Biochemist: The target is a CheY-like chemotaxis protein from the Rhizobium/Agrobacterium group, possibly just one domain, and the binder is a nanobody.

Target: MQQNTHEKPIVVLIVEDDALIRMDVADYISRPDITTLEAANADEALQILSERSDVDVIFTDVNMPGSMDGLQLAERVRELQSEIGIIIASGMVRVARSTLPSNAVFYEKPYDLEEVSASIRKLAHAA

Starting nanobody: DVQLVESGGGLVQPGGSLRLSCAASESIISKGAMAWYRQGPGEQRELVAVITLGGKINYADSVKGRFTISRDNAKNMVYLLMSNLRPEDTAVYYCNRSEYGPWGQGTQVTVSS

This is the structural model for those sequences.
């Protein structure tokens, strides 16, 4: 079993418009080996991605105000960088799996942050 | 839907203390961050204190050292202990898990000299 062969911390971009939820997720998943970045909307997230090449995983909420929602952001990210892991969180009861980008992991709210943390590690090391 | 009910407000003299309580209709308080907000007359609602799922606590600068947030997961309650109250702490206080609501009725705190 290969354990963490990454020489640098896993970098996770958290995209969430609710500041309290964003803070909670960032606090919970932050580890000595996991660095978190935060964006309040898709435009901020895309700007961060244009400025950095080291983002390993994106965690995004679906329902966000702005130019695009989290599903649209996830599609955009997959088009731009096929290697970035994608985790999508939604309060919607019905989410068609055919609308998810390839290799995206989906969580229905309320989600278990321990499970999210495990998914982050798995997605970051799947390459 | 989860309902959050705030209580414990009242009229108090400067320097006094109050303990606010936040009760949830479901065992939701142990599932994520909880926060207290307040809205004074003619002001925007502001974040006062946060306790994250992991137990990290943050306070607004204006209340640091005077207010204490705590959580009792077994009773499904969040508390705000307010000490050394000042007239500028006069506001309706709300607890919530999201800055976008839904908001309860809140509990009025009035600090009157």
């Amino acid at each position: 079993m290969q354990q963490n062969t990454h020489e640098k911390p896993i970098v996770v971009l958290i995209v969430e418009d609710d500041a309290l939820i964003r803070m909670d997720v960032a606090d919970y998943i932050s580890r000595p080996d996991i660095t978190t970045l935060e964006a309040a909307n898709a435009d901020e997230a895309l700007q961060i991605l244009s400025e950095r090449s080291d983002v390993d995983v994106i965690f995004t909420d679906v329902n966000m105000p702005g130019s695009m929602d989290g599903l649209q952001l996830a599609e955009r990210v997959r088009e731009l960088q096929s290697e970035i892991g994608i985790i999508i969180a939604s309060g919607m009861v019905r989410v068609a799996r055919s609308t998810l980008p390839s290799n995206a992991v989906f969580y229905e709210k309320p989600y278990d942050l321990e499970e999210v943390s495990a998914s982050i590690r798995k997605l970051a090391h799947a390459a | 839907d989860v309902q959050l009910v705030e209580s414990g407000g009242g009229l108090v003299q400067p320097g006094g203390s109050l303990r606010l309580s936040c009760a949830a209709s479901e065992s939701i308080i142990s599932k994520g961050a909880m926060a207290w907000y307040r809205q004074g007359p003619g002001e925007q609602r502001e974040l006062v204190a946060v306790i994250t799922l992991g137990g990290k606590i943050n306070y607004a600068d204006s209340v640091k050292g005077r207010f204490t947030i705590s959580r009792d997961n077994a009773k499904n309650m969040v508390y705000l202990l307010m000490s050394n109250l000042r007239p500028e702490d006069t506001a309706v206080y709300y607890c919530n898990r999201s800055e976008y609501g839904p908001w309860g009725q809140g509990t009025q705190v009035t600090v009157s000299s």

What does the site look like?

Structural biologist: The target's helices supply Ala19, Leu20, Ile21, Met23, Asp24, Asp27, Tyr28 and Leu113, its strands Glu16 and Asp61, and its loops Asp17, Asp18 and Asn63. Nanobody numbering is sequential, not an antibody scheme. Every structure and binding effect here is computed rather than measured.

Biochemist: What does E99R+Y100V do in the nanobody's CDR3?

Structural biologist: Predicted affinity is lower. The binder's Glu99 hydrogen-bonds to the backbone of target Ala19 and, through its own backbone, to Asp18, despite their like charges. Tyr100 rests against target Asp17 and Asp18. The variant has no reliable pose, so the starting design remains the incumbent, our best so far.

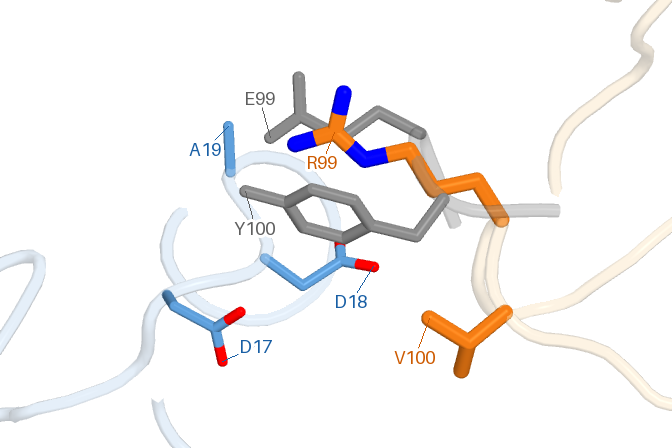
E99R+Y100V near target Asp17, Asp18 and Ala19, with old side chains gray, new ones orange and target residues blue. In every panel, a dashed line is a polar contact in that particular model; the discussion ignores those that don't recur across predictions.

Biochemist: And K56A+S98P?

Structural biologist: Computed binding goes down. Lys56 in CDR2 lies against target Asp27, and Ser98 in CDR3 hydrogen-bonds to Asp18. Alanine drops a positive charge and proline a hydroxyl. Either could matter, but the new placement is uncertain.

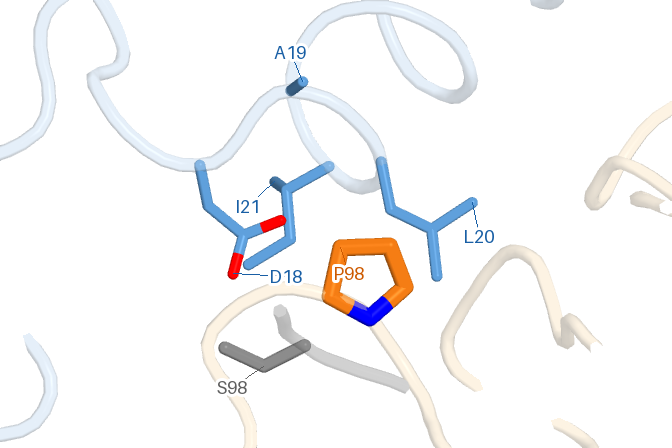
S98P, laid onto the earlier pose, with target Asp18, Ala19, Leu20 and Ile21.

Biochemist: What about R97K+E99Y?

Structural biologist: It is predicted to bind worse. Arg97 in CDR3 only grazes target Leu20 and Ile21, while Glu99 is closely engaged with Asp18 and Ala19. With no dependable pose, this design alone cannot apportion the loss.

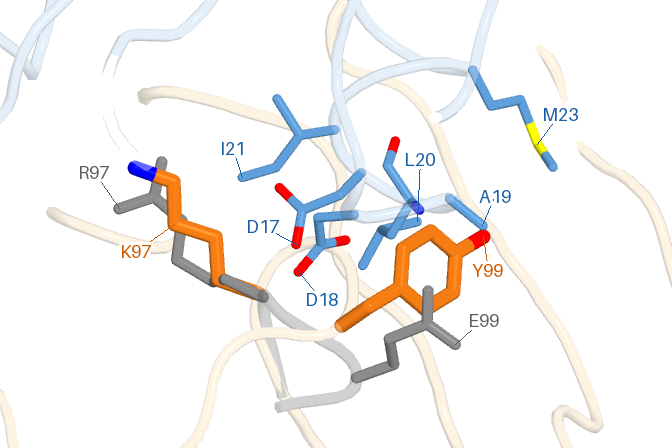
R97K+E99Y, laid onto the earlier pose, with target Asp17 to Ile21 and Met23.

Biochemist: And R97K alone?

Structural biologist: Predicted affinity is about the same, so the incumbent stays. Lysine keeps the charge and still brushes target Leu20. That points to E99Y as the likelier problem in the pair.

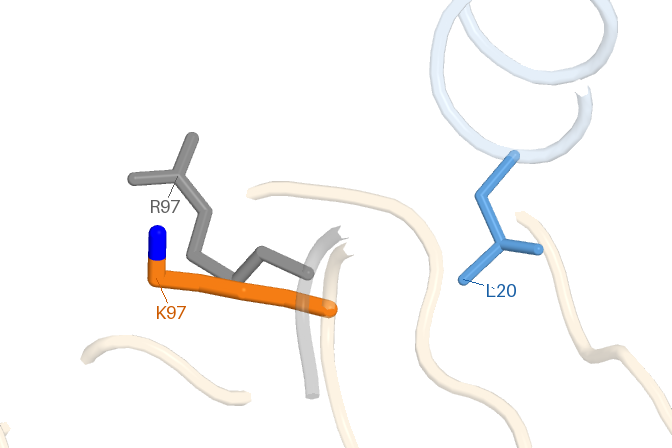
R97K beside target Leu20.

Biochemist: How does G32N+S98A fare?

Structural biologist: The modelled interaction gets weaker. Gly32 in CDR1 skims target Asp24, where a side chain might crowd, and alanine lacks Ser98's hydroxyl for Asp18. The pose is too doubtful to confirm either explanation.

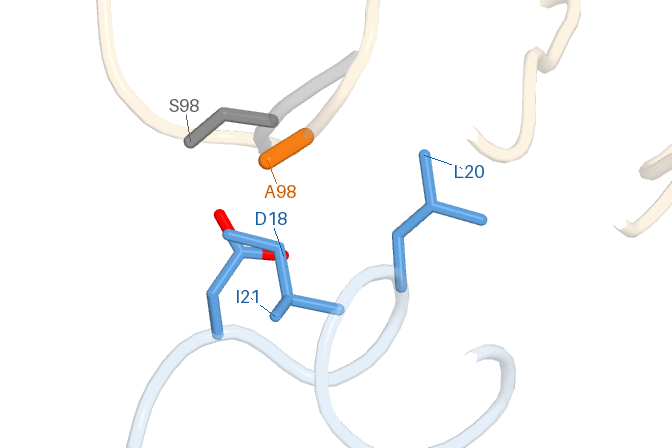
S98A, laid onto the earlier pose, with target Asp18, Leu20 and Ile21.

Biochemist: What happens with T52S?

Structural biologist: It is expected to hurt. Thr52 in CDR2 fits against target Asp24 and Asp27 and hydrogen-bonds to Asp27. Serine keeps the hydroxyl yet gives no settled pose, suggesting that threonine's methyl fills space or orients the bond.

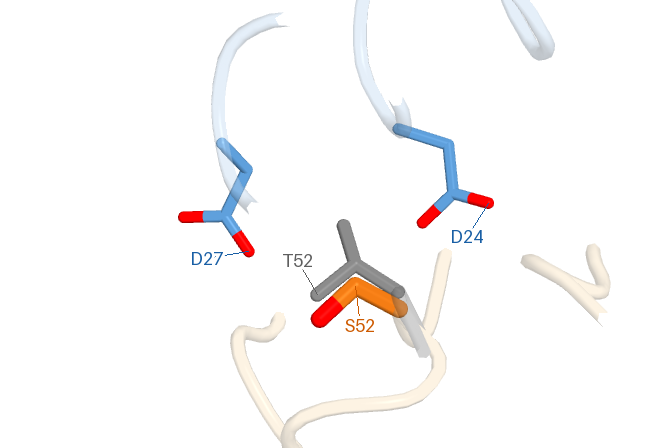
T52S, laid onto the earlier pose, with target Asp24 and Asp27.

Biochemist: And E99A?

Structural biologist: Computed binding goes down, and the placement becomes unclear. Removing a negative charge beside target Asp18 might seem helpful, but Glu99's contact with Asp18 and its bond to the Ala19 backbone may outweigh the repulsion.

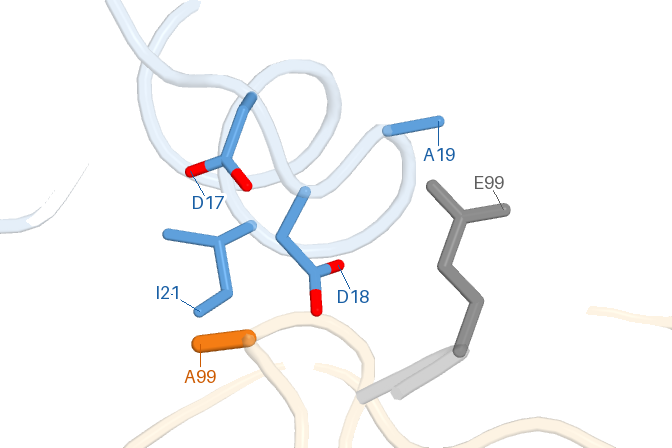
E99A, laid onto the earlier pose, with target Asp17, Asp18, Ala19 and Ile21.

Biochemist: What does L53Y+R97L do?

Structural biologist: Predicted affinity is lower. Leu53 in CDR2 nestles against target Tyr28 and Leu113, with a backbone hydrogen bond to Asp24. Tyrosine may be too bulky there, but position 97 also loses its charge, and no trustworthy pose emerges.

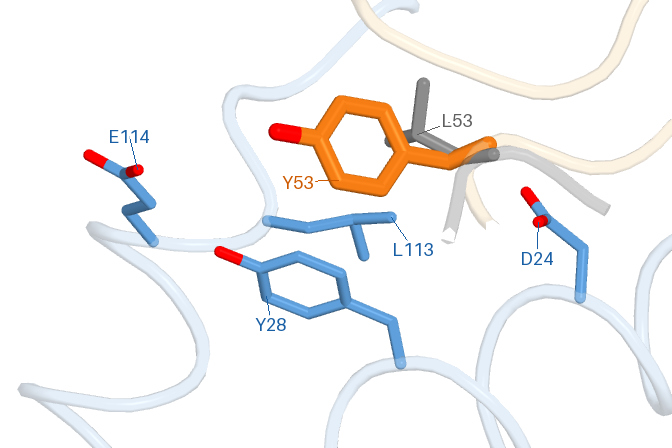
L53Y with target Asp24, Tyr28, Leu113 and Glu114.

Biochemist: How about G32N+E99N?

Structural biologist: This design is predicted to bind worse, with its position unresolved. Asparagine adds bulk near target Asp24 and, at 99, may be too short to reach Ala19 as glutamate does. Their effects cannot be separated.

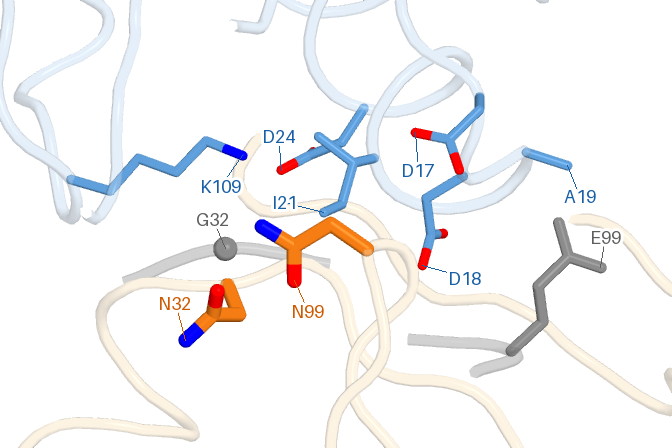
G32N+E99N, laid onto the earlier pose, with target residues including Asp18, Ala19 and Asp24.

Biochemist: And T52E+L53Y?

Structural biologist: The modelled interaction gets weaker. Glutamate replaces Thr52's hydroxyl with a negative charge near target Asp24 and Asp27, while tyrosine alters the fit against Tyr28. Repulsion is plausible, though no firm pose shows it.

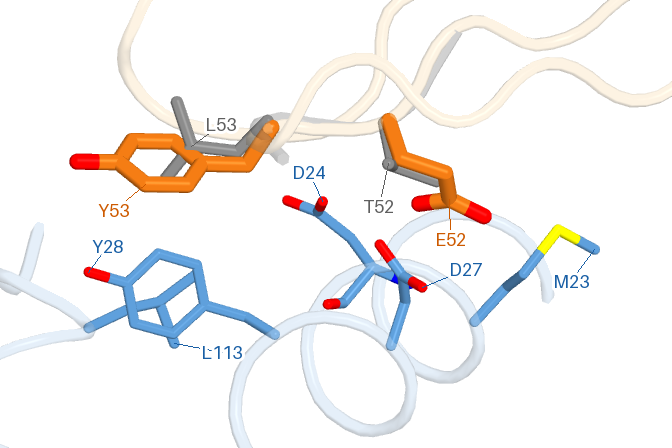
T52E+L53Y, laid onto the earlier pose, with target Met23, Asp24, Asp27, Tyr28 and Leu113.

Biochemist: What comes of R97V+S98Y?

Structural biologist: The pair is expected to hurt. Valine removes the charge near target Leu20 and Ile21, and a large ring replaces the small serine bonded to Asp18. The new contacts cannot be read reliably.

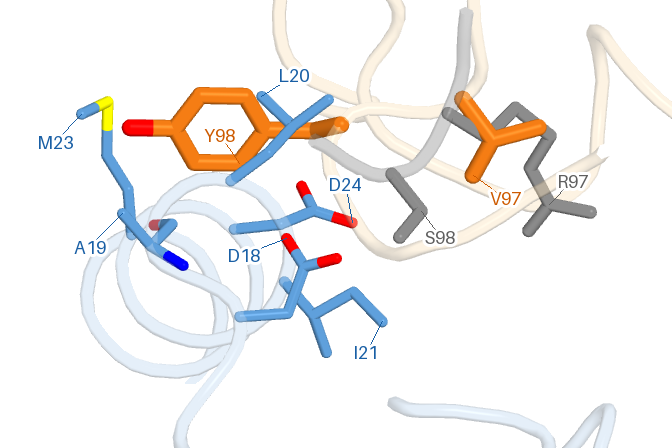
R97V+S98Y, laid onto the earlier pose, with target Asp18 to Ile21, Met23 and Asp24.

Biochemist: And M34F?

Structural biologist: Computed binding is essentially unchanged, and the incumbent stays. Met34 in CDR1 has only glancing contact with target Leu20, so little may be at stake, although the variant's pose is uncertain.

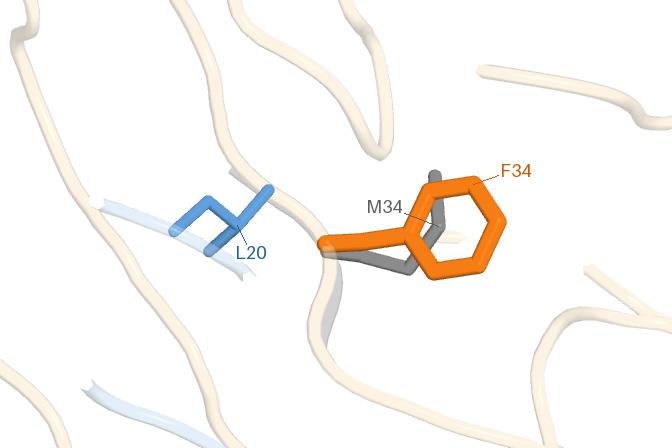
M34F beside target Leu20.

Biochemist: What about G32D+S98R?

Structural biologist: Predicted affinity is lower. Aspartate brings a like charge toward target Asp24, and arginine, though suited to acidic partners, may not fit where Ser98 meets Asp18. Without a clear pose, both remain guesses.

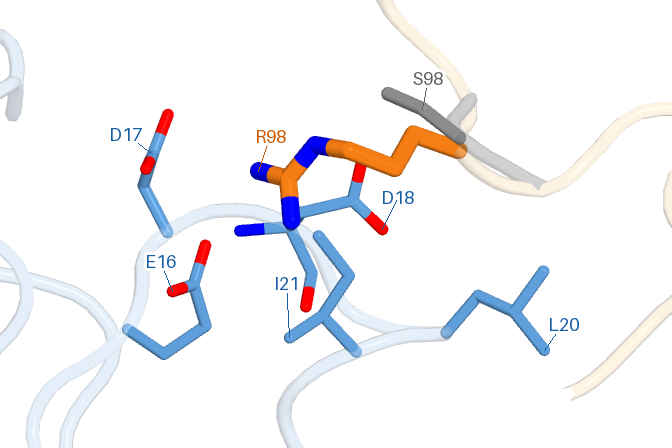
S98R, laid onto the earlier pose, with target Glu16, Asp17, Asp18, Leu20 and Ile21.

Biochemist: How does Y100K fare?

Structural biologist: Computed binding goes up. Tyr100 simply rests against target Asp17 and Asp18, whereas lysine forms a salt bridge with Asp17 and keeps contact with Asp18. Glu99 also settles against Ala19. Charge pairing probably explains the gain, and this becomes the incumbent.

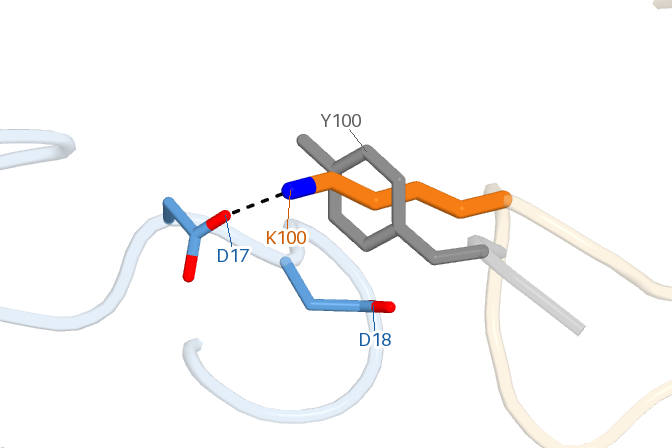
Y100K with target Asp17 and Asp18.

Biochemist: And T52N on that background?

Structural biologist: It is predicted to bind far worse, with no credible pose. Thr52 both touches and hydrogen-bonds to target Asp27. Asparagine can donate hydrogen bonds too, so, as with serine, threonine's branched shape seems to matter.

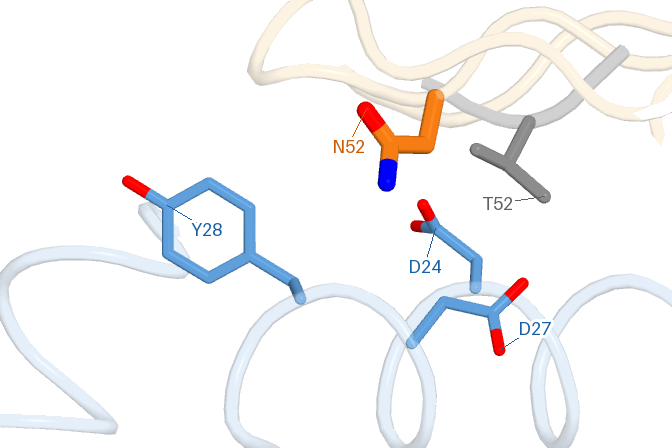
T52N with target Asp24, Asp27 and Tyr28.

Biochemist: What does G54L+N58I do?

Structural biologist: The modelled interaction gets stronger. In CDR2, Gly54 hardly reaches target Asp27, and Asn58 only brushes Met23. Now Leu54 lies against Tyr28 and Ile58 against Met23. Both plausibly bury hydrophobic surface, though neither is tested alone. They join Lys100 in the new incumbent.

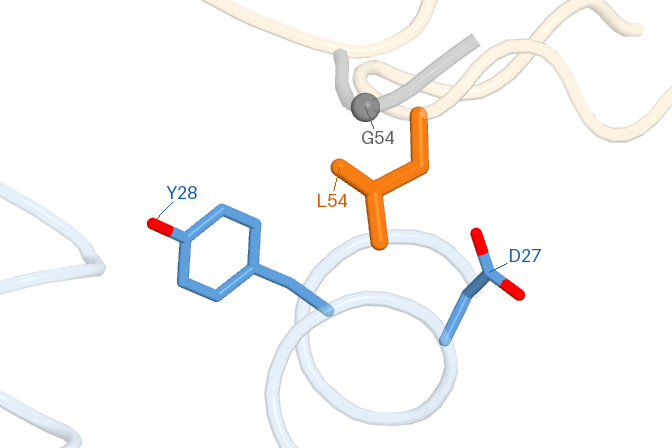
G54L with target Asp27 and Tyr28.

Biochemist: And S30G+A35G in CDR1?

Structural biologist: Predicted affinity is higher, so both carry forward. Position 30 has no lasting target contact before or after. Position 35 loses most of its contact with target Leu20, but the binder's framework Leu47 now meets Leu20, and Thr52 regains contact with Asp24. Meanwhile Glu99 loses its Ala19 bond and nears the like-charged Asp17. The nanobody may seat differently, but these mixed changes do not clearly explain the gain.

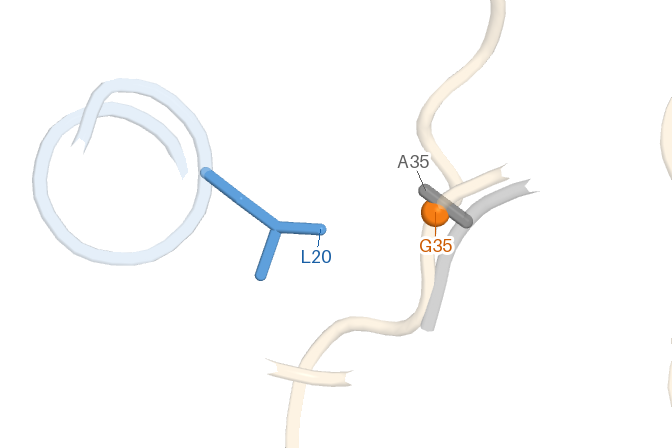
A35G beside target Leu20.

Biochemist: What about K31L+S98G?

Structural biologist: It is expected to hurt. Position 31 in CDR1 stays clear of the target either way. Gly98 loses serine's hydrogen bond and only skims target Asp18 and Leu20, while Glu99 no longer rests on Asp18 or sits near Asp17. The lost bond is a plausible cause, but K31L also removes a positive charge from a binder facing an acidic site.

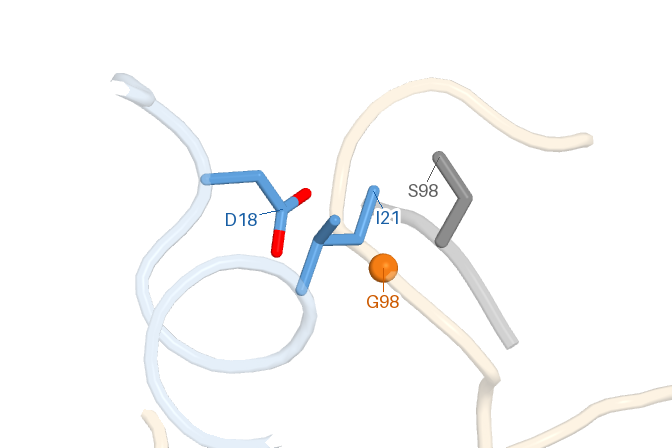
S98G with target Asp18 and Ile21.

Biochemist: Which design comes out best overall?

Structural biologist: The one carrying S30G+A35G+G54L+N58I+Y100K. It is predicted to bind far better than the start, with moderate confidence in its interface.

Final nanobody: DVQLVESGGGLVQPGGSLRLSCAASESIIGKGAMGWYRQGPGEQRELVAVITLLGKIIYADSVKGRFTISRDNAKNMVYLLMSNLRPEDTAVYYCNRSEKGPWGQGTQVTVSS

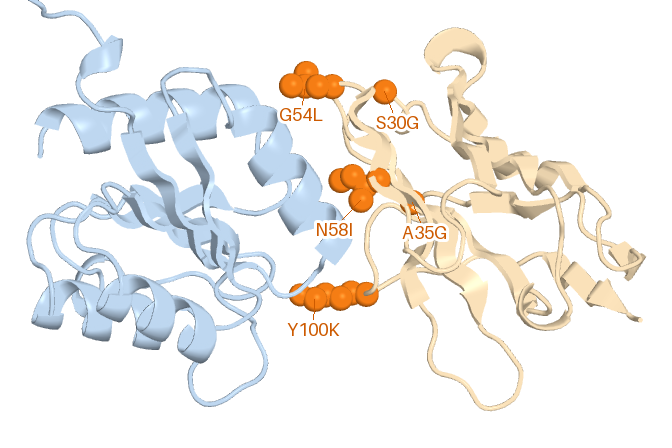
The final complex, with the target pale blue, the binder pale orange and side chains that differ from the start as orange spheres.

Biochemist: So what does this target want from a binder?

Structural biologist: The predictions favor a positive side chain at binder position 100, where lysine ends up bridging to target Asp17 and Asp61. They favor threonine at 52 and serine at 98, hydrogen-bonding to Asp27 and Asp18, with Lys56 beside Asp27 and the backbones of Ala33 and Leu53 bonding to Asp24.

They also favor hydrophobic cover: binder Leu53 and Leu54 on target Tyr28, Val50 and Ile58 on Met23, and Ala33, Tyr37 and Leu47 on Leu20, with glycines at 30 and 35 favored as a pair.

They argue against replacing Thr52, even conservatively, or Glu99, despite its acidic neighbors. Changing Ser98, enlarging Gly32 and putting tyrosine at 53 also look unfavorable, though that evidence comes only from paired substitutions.